Nanobody variants against a bacterial nucleic acid-binding protein

Target, a bacterial nucleic acid-binding protein or one domain of it: MPTVSNTSPILNLAIVDQLALLRQQFGQIQIPPAVLDELKIDEERPGSHSIQTAITAGWIQVQPVSNQFLVQLLRQTLDGGEAEAISLALELQAEWILLDERDGRKAAKSLDLQVTGVLGVLLRAKESGDLPSLQPVLEELTQNAGFRIAPELLARVLQA

Starting nanobody, numbered sequentially along the chain: ELQLVESGGGLVQAGGSLTVSCAASGFDYIVYAQGWSRQAPGKERELVAGILRNGTPKYADTVKGRFTISRDNAKNTLYLQMNSLKPEDTAMYYCARHVLDLRRGVTREYWGQGTQVTVSG

Backbone model:
């Protein structure tokens, strides 16, 4: 079943060396060309090697977006990666779209897409036993990736 | 088959107002987004305005504050109210829908044939 991802979930998981969780939970990940461009995998950034390996191995796949009216409409308030990812998710009738940003998540939900993100992936991995503890990964996300978590949400996630 | 028919175009003086409409016919569609694009002679088609499924309107910067998009779900009709029209608004106006076609089980994008808006002055 198709799963589409925006840039942020792939980058954040790659930076903390947890990109494989996407393969484990979703099998294959579809990304539009704008997300590929935003990943900047040619620029030797943290996590770029694991992303390149995933694309070469074929479980992250680049998929063009056919329906440009919706992309143009969404780009009025969203960045290019988000706009293309949401339009691609509708085209593929994706089961999941991975988005971390508030405005992108709101837009996807308004189009009846099922939305998850980095935290949802990590929580599922802990529950399934694929990740023994959340705290070290969450600390690495906040320190190394600049990922921001509301203090109330962080406290709840660490207590669960 | 979903068909989109625009109407209401015409000749209007600069500073004037005009409403164009788009009537949709066809059954068994879920509309994710609908709206308007325009194309002037020698230029690329450009977004004007659209409405998402939840009713949220979005506008190109060139028309914000002057144009208002709305829909009437009971009449399956989309409207674009254009105020303070300028010669630069002269174009063929096309309506579009991004839908899930329930009969085919696929997502499709449909376009109308267009209605001409000409702003003189």
């Amino acid at each position: 079943m198709p799963t589409v991802s925006n840039t942020s979930p792939i980058l954040n998981l790659a930076i903390v060396d947890q990109l494989a969780l996407l393969r484990q939970q979703f099998g294959q990940i579809q990304i539009p060309p704008a997300v590929l461009d935003e990943l900047k995998i040619d620029e030797e950034r943290p996590g770029s090697h694991s992303i390149q390996t995933a694309i070469t191995a074929g479980w992250i796949q680049v998929q063009p977006v056919s329906n440009q009216f919706l992309v143009q409409l969404l780009r009025q308030t969203l960045d290019g990666g988000e706009a293309e990812a949401i339009s691609l998710a509708l085209e593929l009738q994706a089961e999941w779209i991975l988005l971390d940003e508030r405005d992108g998540r709101k837009a996807a939900k308004s189009l009846d897409l099922q939305v998850t993100g980095v935290l949802g992936v990590l929580l599922r991995a802990k529950e399934s036993g694929d990740l023994p503890s959340l705290q070290p990964v969450l600390e690495e996300l906040t320190q190394n990736a600049g990922f921001r978590i509301a203090p109330e949400l962080l406290a709840r996630v660490l207590q669960a | 088959e979903l068909q989109l028919v625009e109407s209401g175009g015409g000749l209007v003086q600069a500073g004037g107002s005009l409403t164009v409409s788009c009537a949709a016919s066809g059954f068994d569609y879920i509309v994710y987004a609908q709206g308007w694009s325009r194309q002037a002679p020698g230029k690329e088609r450009e977004l004007v305005a659209g409405i998402l499924r939840n009713g949220t309107p979005k506008y190109a910067d060139t028309v914000k504050g002057r144009f208002t998009i709305s829909r009437d779900n009971a009449k399956n009709t989309l409207y674009l109210q254009m105020n303070s029209l300028k010669p630069e608004d002269t174009a063929m106006y096309y309506c579009a829908r991004h839908v899930l076609d329930l009969r085919r089980g696929v997502t499709r994008e449909y376009w109308g044939q267009g209605t001409q808006v000409t702003v003189s002055g």

All structures and effects on binding below were computed predictions, and none was measured.

Round 1 tested G105A in CDR3, where the glycine backbone hydrogen-bonded to target Q93. Relative to the parent sequence, the mutation was predicted to leave complex formation essentially unaffected, and it was not kept. Alanine made the same bond, which needs no particular side chain.

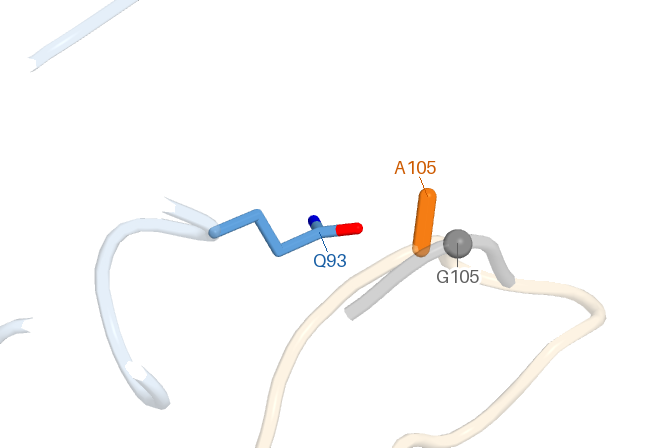
G105A beside target Q93, with the old residue in gray, the new one in orange and the target in blue. In every panel, a dashed line is a polar contact in that particular model; only those that persist from model to model count as bonds in the text.

Round 2 introduced T107D at a CDR3 threonine that rested against target E91. The binder bearing it was modelled to engage the target about as tightly as the parent sequence, which stayed in place. The aspartate hydrogen-bonded to target N67, and binder E109 gained a bond to the backbone of target Q68. Repulsion between the new carboxylate and nearby E91 may have cancelled these gains.

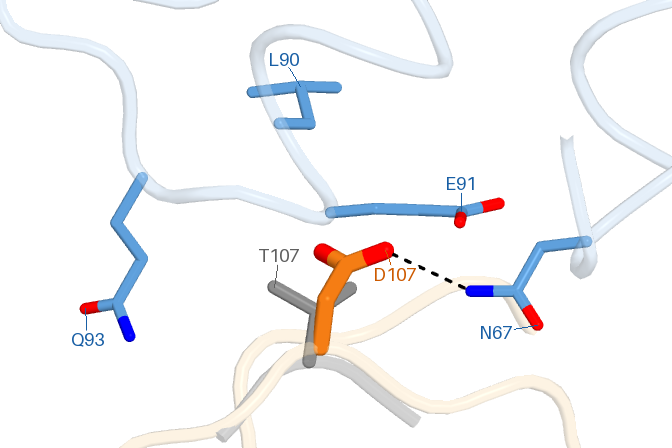
T107D with target N67, L90, E91 and Q93.

Round 3 returned to the glycine bonded to target Q93, with G105E. In the prediction, this variant bound about as strongly as the parent sequence, and it was set aside. The backbone bond survived again, suggesting that even a long, charged side chain could be accommodated here.

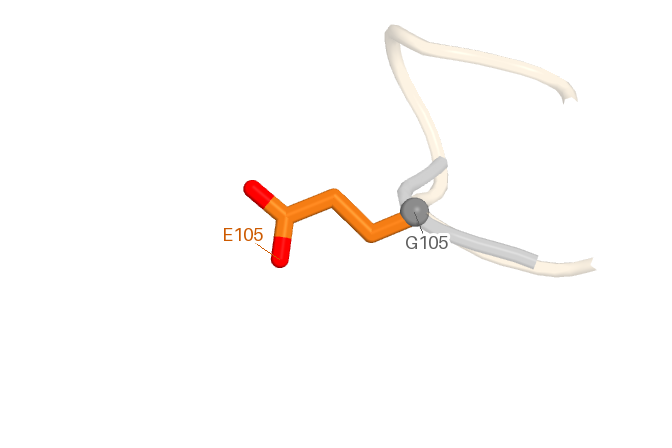
Close-up of G105E in the binder.

Round 4 made A96S in CDR3, where the alanine lay against the ring of target F69. Relative to the parent sequence, A96S was predicted to strongly disfavor complex formation. The variant could not be placed reliably on the target, so its contacts were unknown. A hydroxyl buried beside a nonpolar ring may have lost its water without finding a new partner.

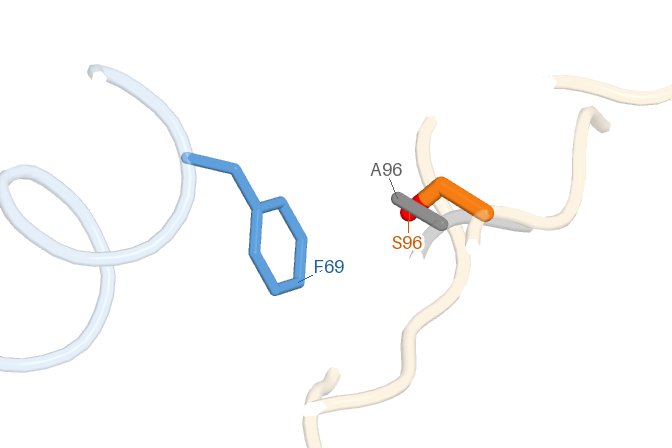
A96S next to target F69.

Round 5 tried G50F at a CDR2 glycine that only grazed target L73. The binder bearing it was computed to engage the target far less tightly than the parent sequence. No dependable binding geometry emerged. The glycine's marginal contact may have reflected a close fit, with too little room for an aromatic ring.

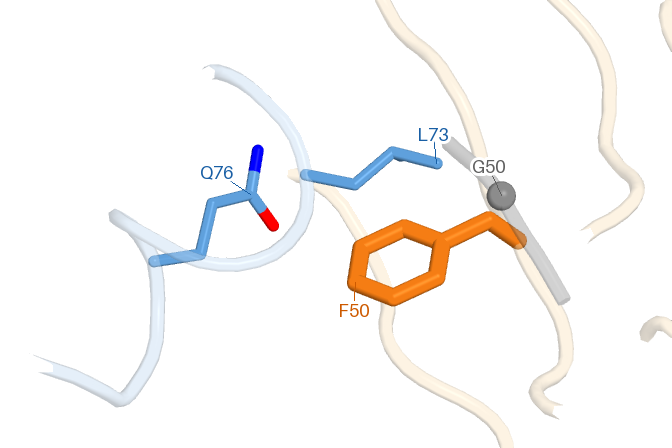
G50F with target L73 and Q76.

Round 6 tested R53K in CDR2, where arginine formed a salt bridge with target D112. The variant was predicted to bind more strongly than the parent sequence, and R53K was carried forward. Lysine preserved the salt bridge, while binder E109 gained hydrogen bonds to the backbone of target Q68 and L70. The smaller charged group perhaps let the nanobody settle differently, benefiting CDR3.

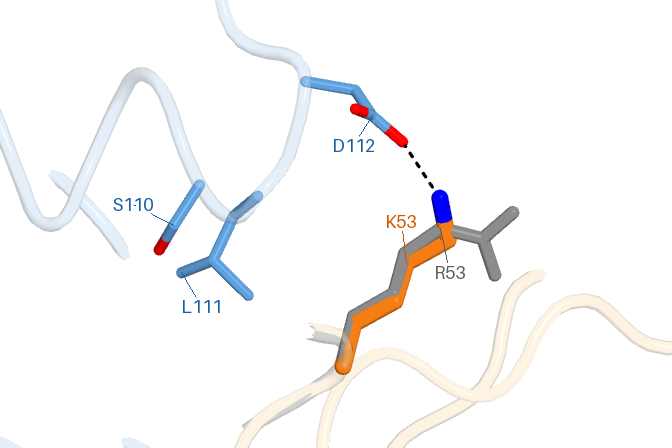
R53K with target S110, L111 and D112.

Round 7 shortened a CDR3 side chain with E109D. The glutamate had touched target N67 and F69 and hydrogen-bonded to the backbone of Q68, F69 and L70. Relative to the parent sequence, E109D favored complex formation in the model, making R53K/E109D the new parent.

Aspartate kept those contacts except the L70 bond, and its own backbone bonded to target N67. Binder T107 gained a bond from its backbone to N67 and another to the backbone of target L90, while binder H98 lost touch with N67. A carboxylate suits the exposed amides at the start of a helix, and the shorter one may have drawn CDR3 closer.

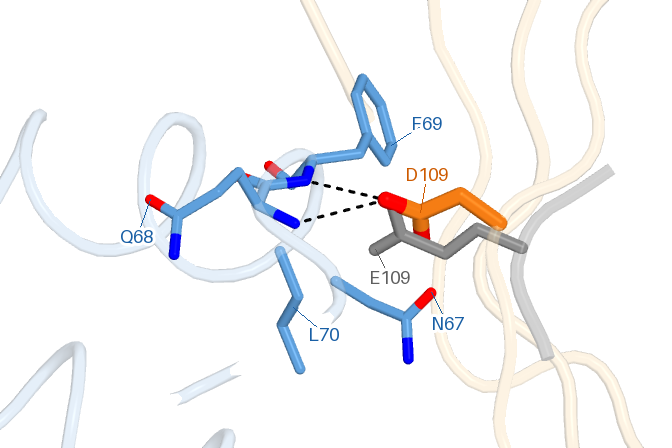
E109D with target N67, Q68, F69 and L70.

Round 8 placed G50I at the glycine that skimmed target L73. The binder bearing it was expected to engage the target much less tightly than the parent sequence. As with phenylalanine, the model settled on no trustworthy complex. Both side chains were hydrophobic and should have suited a leucine neighbor, so bulk was the likelier problem.

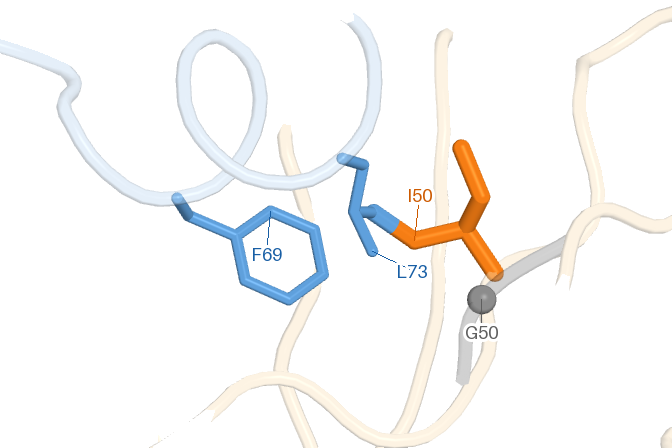
G50I with target F69 and L73.

Round 9 examined R108N at a CDR3 arginine in marginal contact with target N67. The variant appeared in the prediction to bind less strongly than the parent sequence. Asparagine touched N67 just as lightly. Binder H98 regained contact with N67, but binder L47 lost target Q72, and binder T107 lost its bond to the target L90 backbone. The cost was probably indirect, through a shift in the loop.

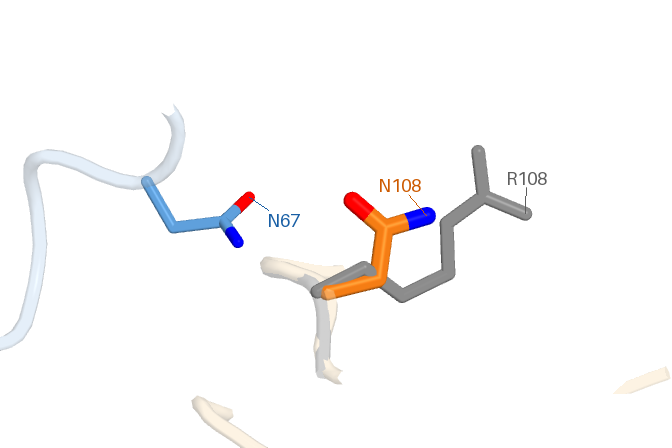
R108N near target N67.

Round 10 made Y32M in CDR1, where tyrosine sat against target L90 and L111. Relative to the parent sequence, the mutation was computed to disfavor complex formation by a wide margin. Methionine still reached both leucines. Binder T107 traded its hydrogen bond to L90 for simple contact, and binder H98 touched target N67. These small changes hardly explained so large a loss, though a flexible chain may have braced the site less well than a ring.

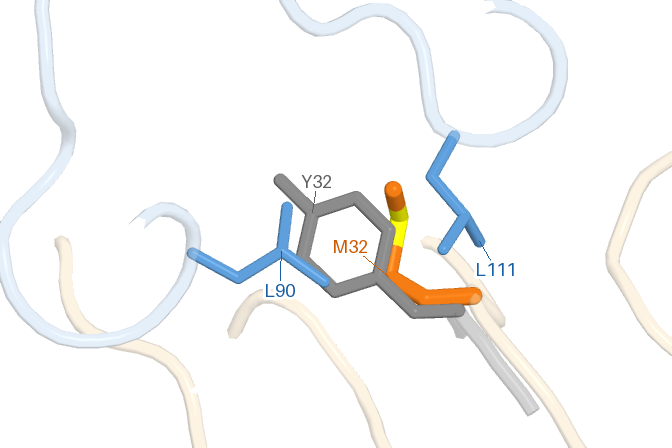
Y32M with target L90 and L111.

Round 11 tried Y32V at the same tyrosine, lodged against target L90 and L111. The binder bearing it was predicted to engage the target far less tightly than the parent sequence. Valine only brushed target L70, L90 and L111. Binder L52 lost target L74 and binder T107 lost its L90 bond, although binder H98 again reached target N67. Together, the two replacements suggested that hydrophobicity was insufficient without tyrosine's size and shape.

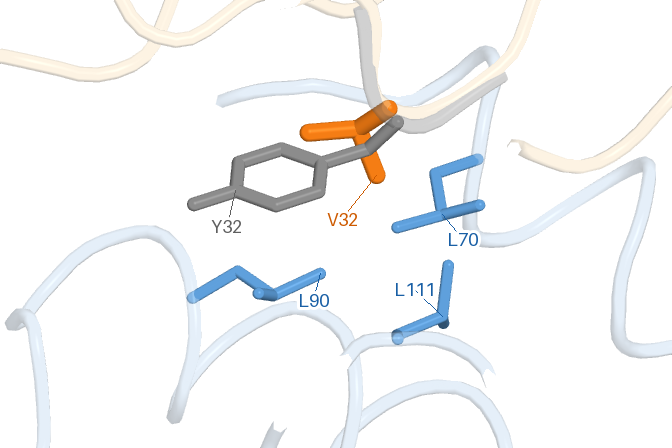
Y32V with target L70, L90 and L111.

Round 12 tested R108Q at the arginine that grazed target N67. This variant seemed, as modelled, to bind about as strongly as the parent sequence, and arginine was retained. Glutamine made the same faint contact and nothing changed elsewhere. The positive charge therefore looked dispensable, and one more methylene than asparagine may have helped preserve the loop's shape.

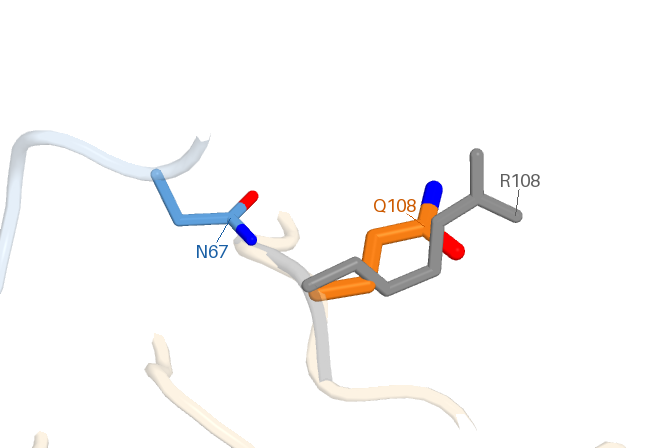
R108Q near target N67.

Round 13 introduced L52H in CDR2, where leucine leaned on target L74. Relative to the parent sequence, L52H was predicted to sharply disfavor complex formation. The resulting structure was too uncertain to read contacts from. A polar imidazole was probably a poor match for this leucine-rich surface.

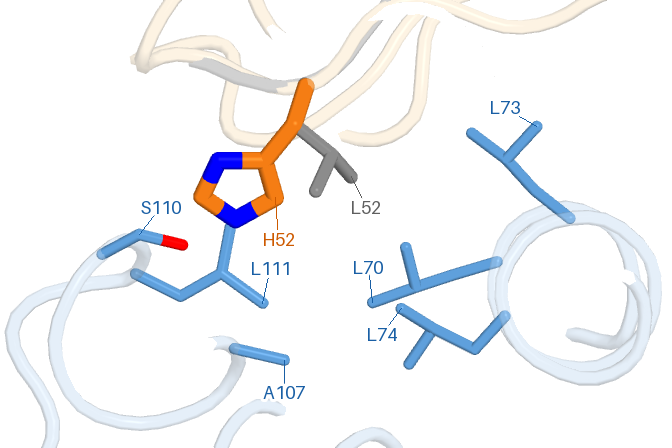
L52H overlaid on the parent's pose, with target L70, L73, L74, A107, S110 and L111.

Round 14 made H98N in CDR3, where histidine contacted target L70. The binder bearing it was computed to engage the target about as tightly as the parent sequence, so histidine stayed. Asparagine still met L70. Binder L52 added target L73, binder K58 added target Q76, and binder T107 shifted its packing from target E91 to L90. The ring was apparently not essential.

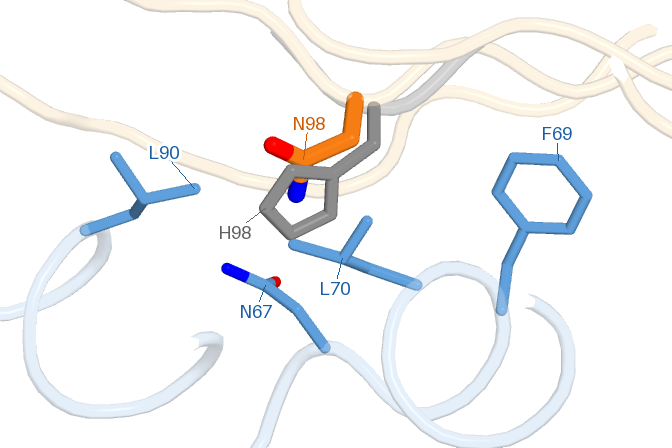
H98N with target N67, F69, L70 and L90.

Round 15 tested T107V. The threonine had rested on target E91, bonded through its backbone to N67, and hydrogen-bonded to the backbone of L90. The variant was predicted to bind more strongly than the parent sequence, and R53K/T107V/E109D became the parent. Valine kept the N67 bond and the E91 contact but gave up the L90 bond. With a similar shape and no hydroxyl, it may have been easier to bury, outweighing the lost bond.

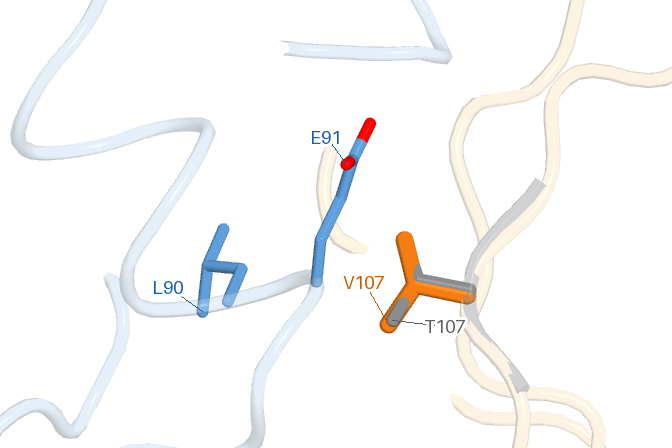
T107V with target L90 and E91.

Round 16 tried L52I at the leucine touching target L74. Relative to the parent sequence, it left modelled complex formation about the same and was not adopted. Isoleucine instead met target L73, A107 and L111. Set beside the histidine result, this suggested that aliphatic character mattered more than exact branching.

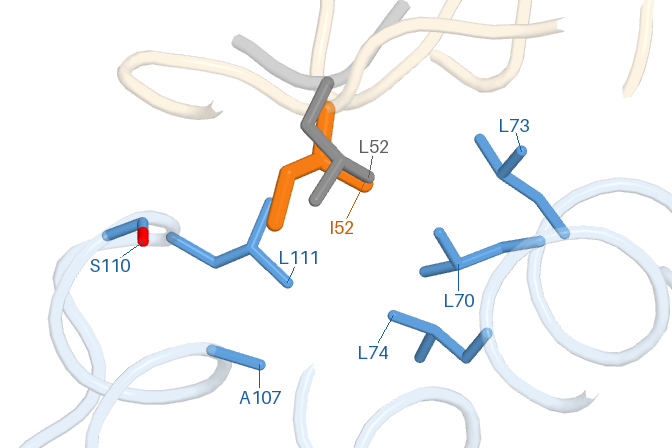
L52I with target L70, L73, L74, A107, S110 and L111.

Round 17 introduced Q34M at a CDR1 glutamine that scarcely reached target F69. The binder bearing it was predicted to engage the target much less tightly than the parent sequence. No reliable arrangement was found, and the faint original contact did not explain why. The amide may have supported the nanobody's own binding surface in a way methionine could not.

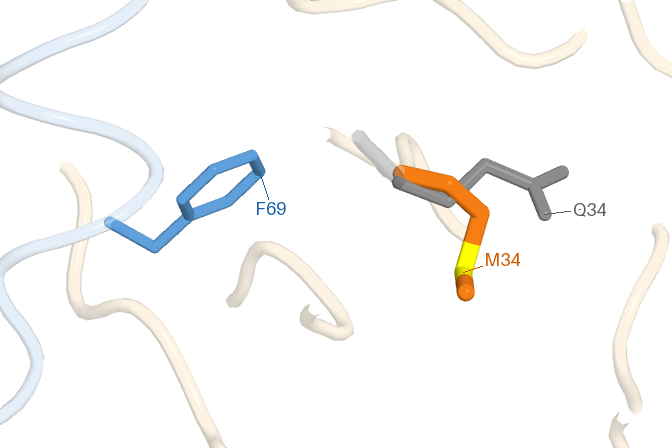
Q34M overlaid on the parent's pose, with target F69.

Round 18 made R108S at the arginine lightly touching target N67. In the computation, this variant bound far less strongly than the parent sequence, and its position on the target was uncertain. Predictions had worsened from glutamine to asparagine to serine, so side-chain length may have helped hold CDR3 in shape between binder positions 107 and 109.

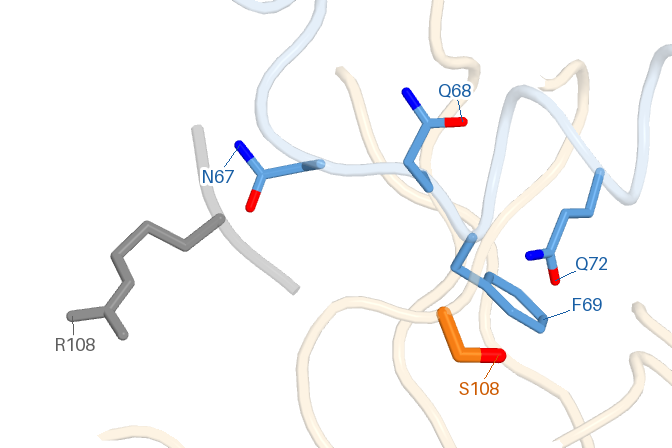
R108S overlaid on the parent's pose, with target N67, Q68, F69 and Q72.

The best design overall was R53K/T107V/E109D, with a confidently modelled interface and predicted binding far better than that of the start.

Final sequence: ELQLVESGGGLVQAGGSLTVSCAASGFDYIVYAQGWSRQAPGKERELVAGILKNGTPKYADTVKGRFTISRDNAKNTLYLQMNSLKPEDTAMYYCARHVLDLRRGVVRDYWGQGTQVTVSG

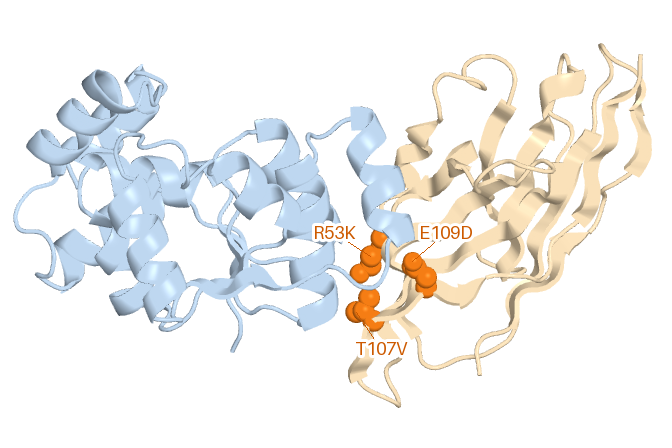
The final complex, with the target in pale blue, the binder in pale orange and the side chains changed by R53K/T107V/E109D as orange spheres.

The predictions favored a binder that covered the target's hydrophobic helical face with closely fitting side chains. Binder L47, A96 and W111 surrounded target F69, tyrosine at binder position 32 met target L90 and L111, and leucine or isoleucine at 52 lay against the neighboring leucines. Binder K58 contacted target L73 and T77, and binder N54 met target S110, though these positions, like 47 and 111, were never varied.

At the polar edges, the predictions preferred lysine at binder position 53 opposite target D112, aspartate at 109 against the backbone of target Q68 and F69, and valine at 107 beside target E91. Binder position 105 tolerated alanine or glutamate, and 98 tolerated asparagine. The changes to avoid in the binder were polar replacements at 52 and 96, bulk at 50, methionine or valine at 32, methionine at 34, and short side chains at 108. Positions 34, 50 and 108 hardly touched the target, yet predicted binding was sensitive to each.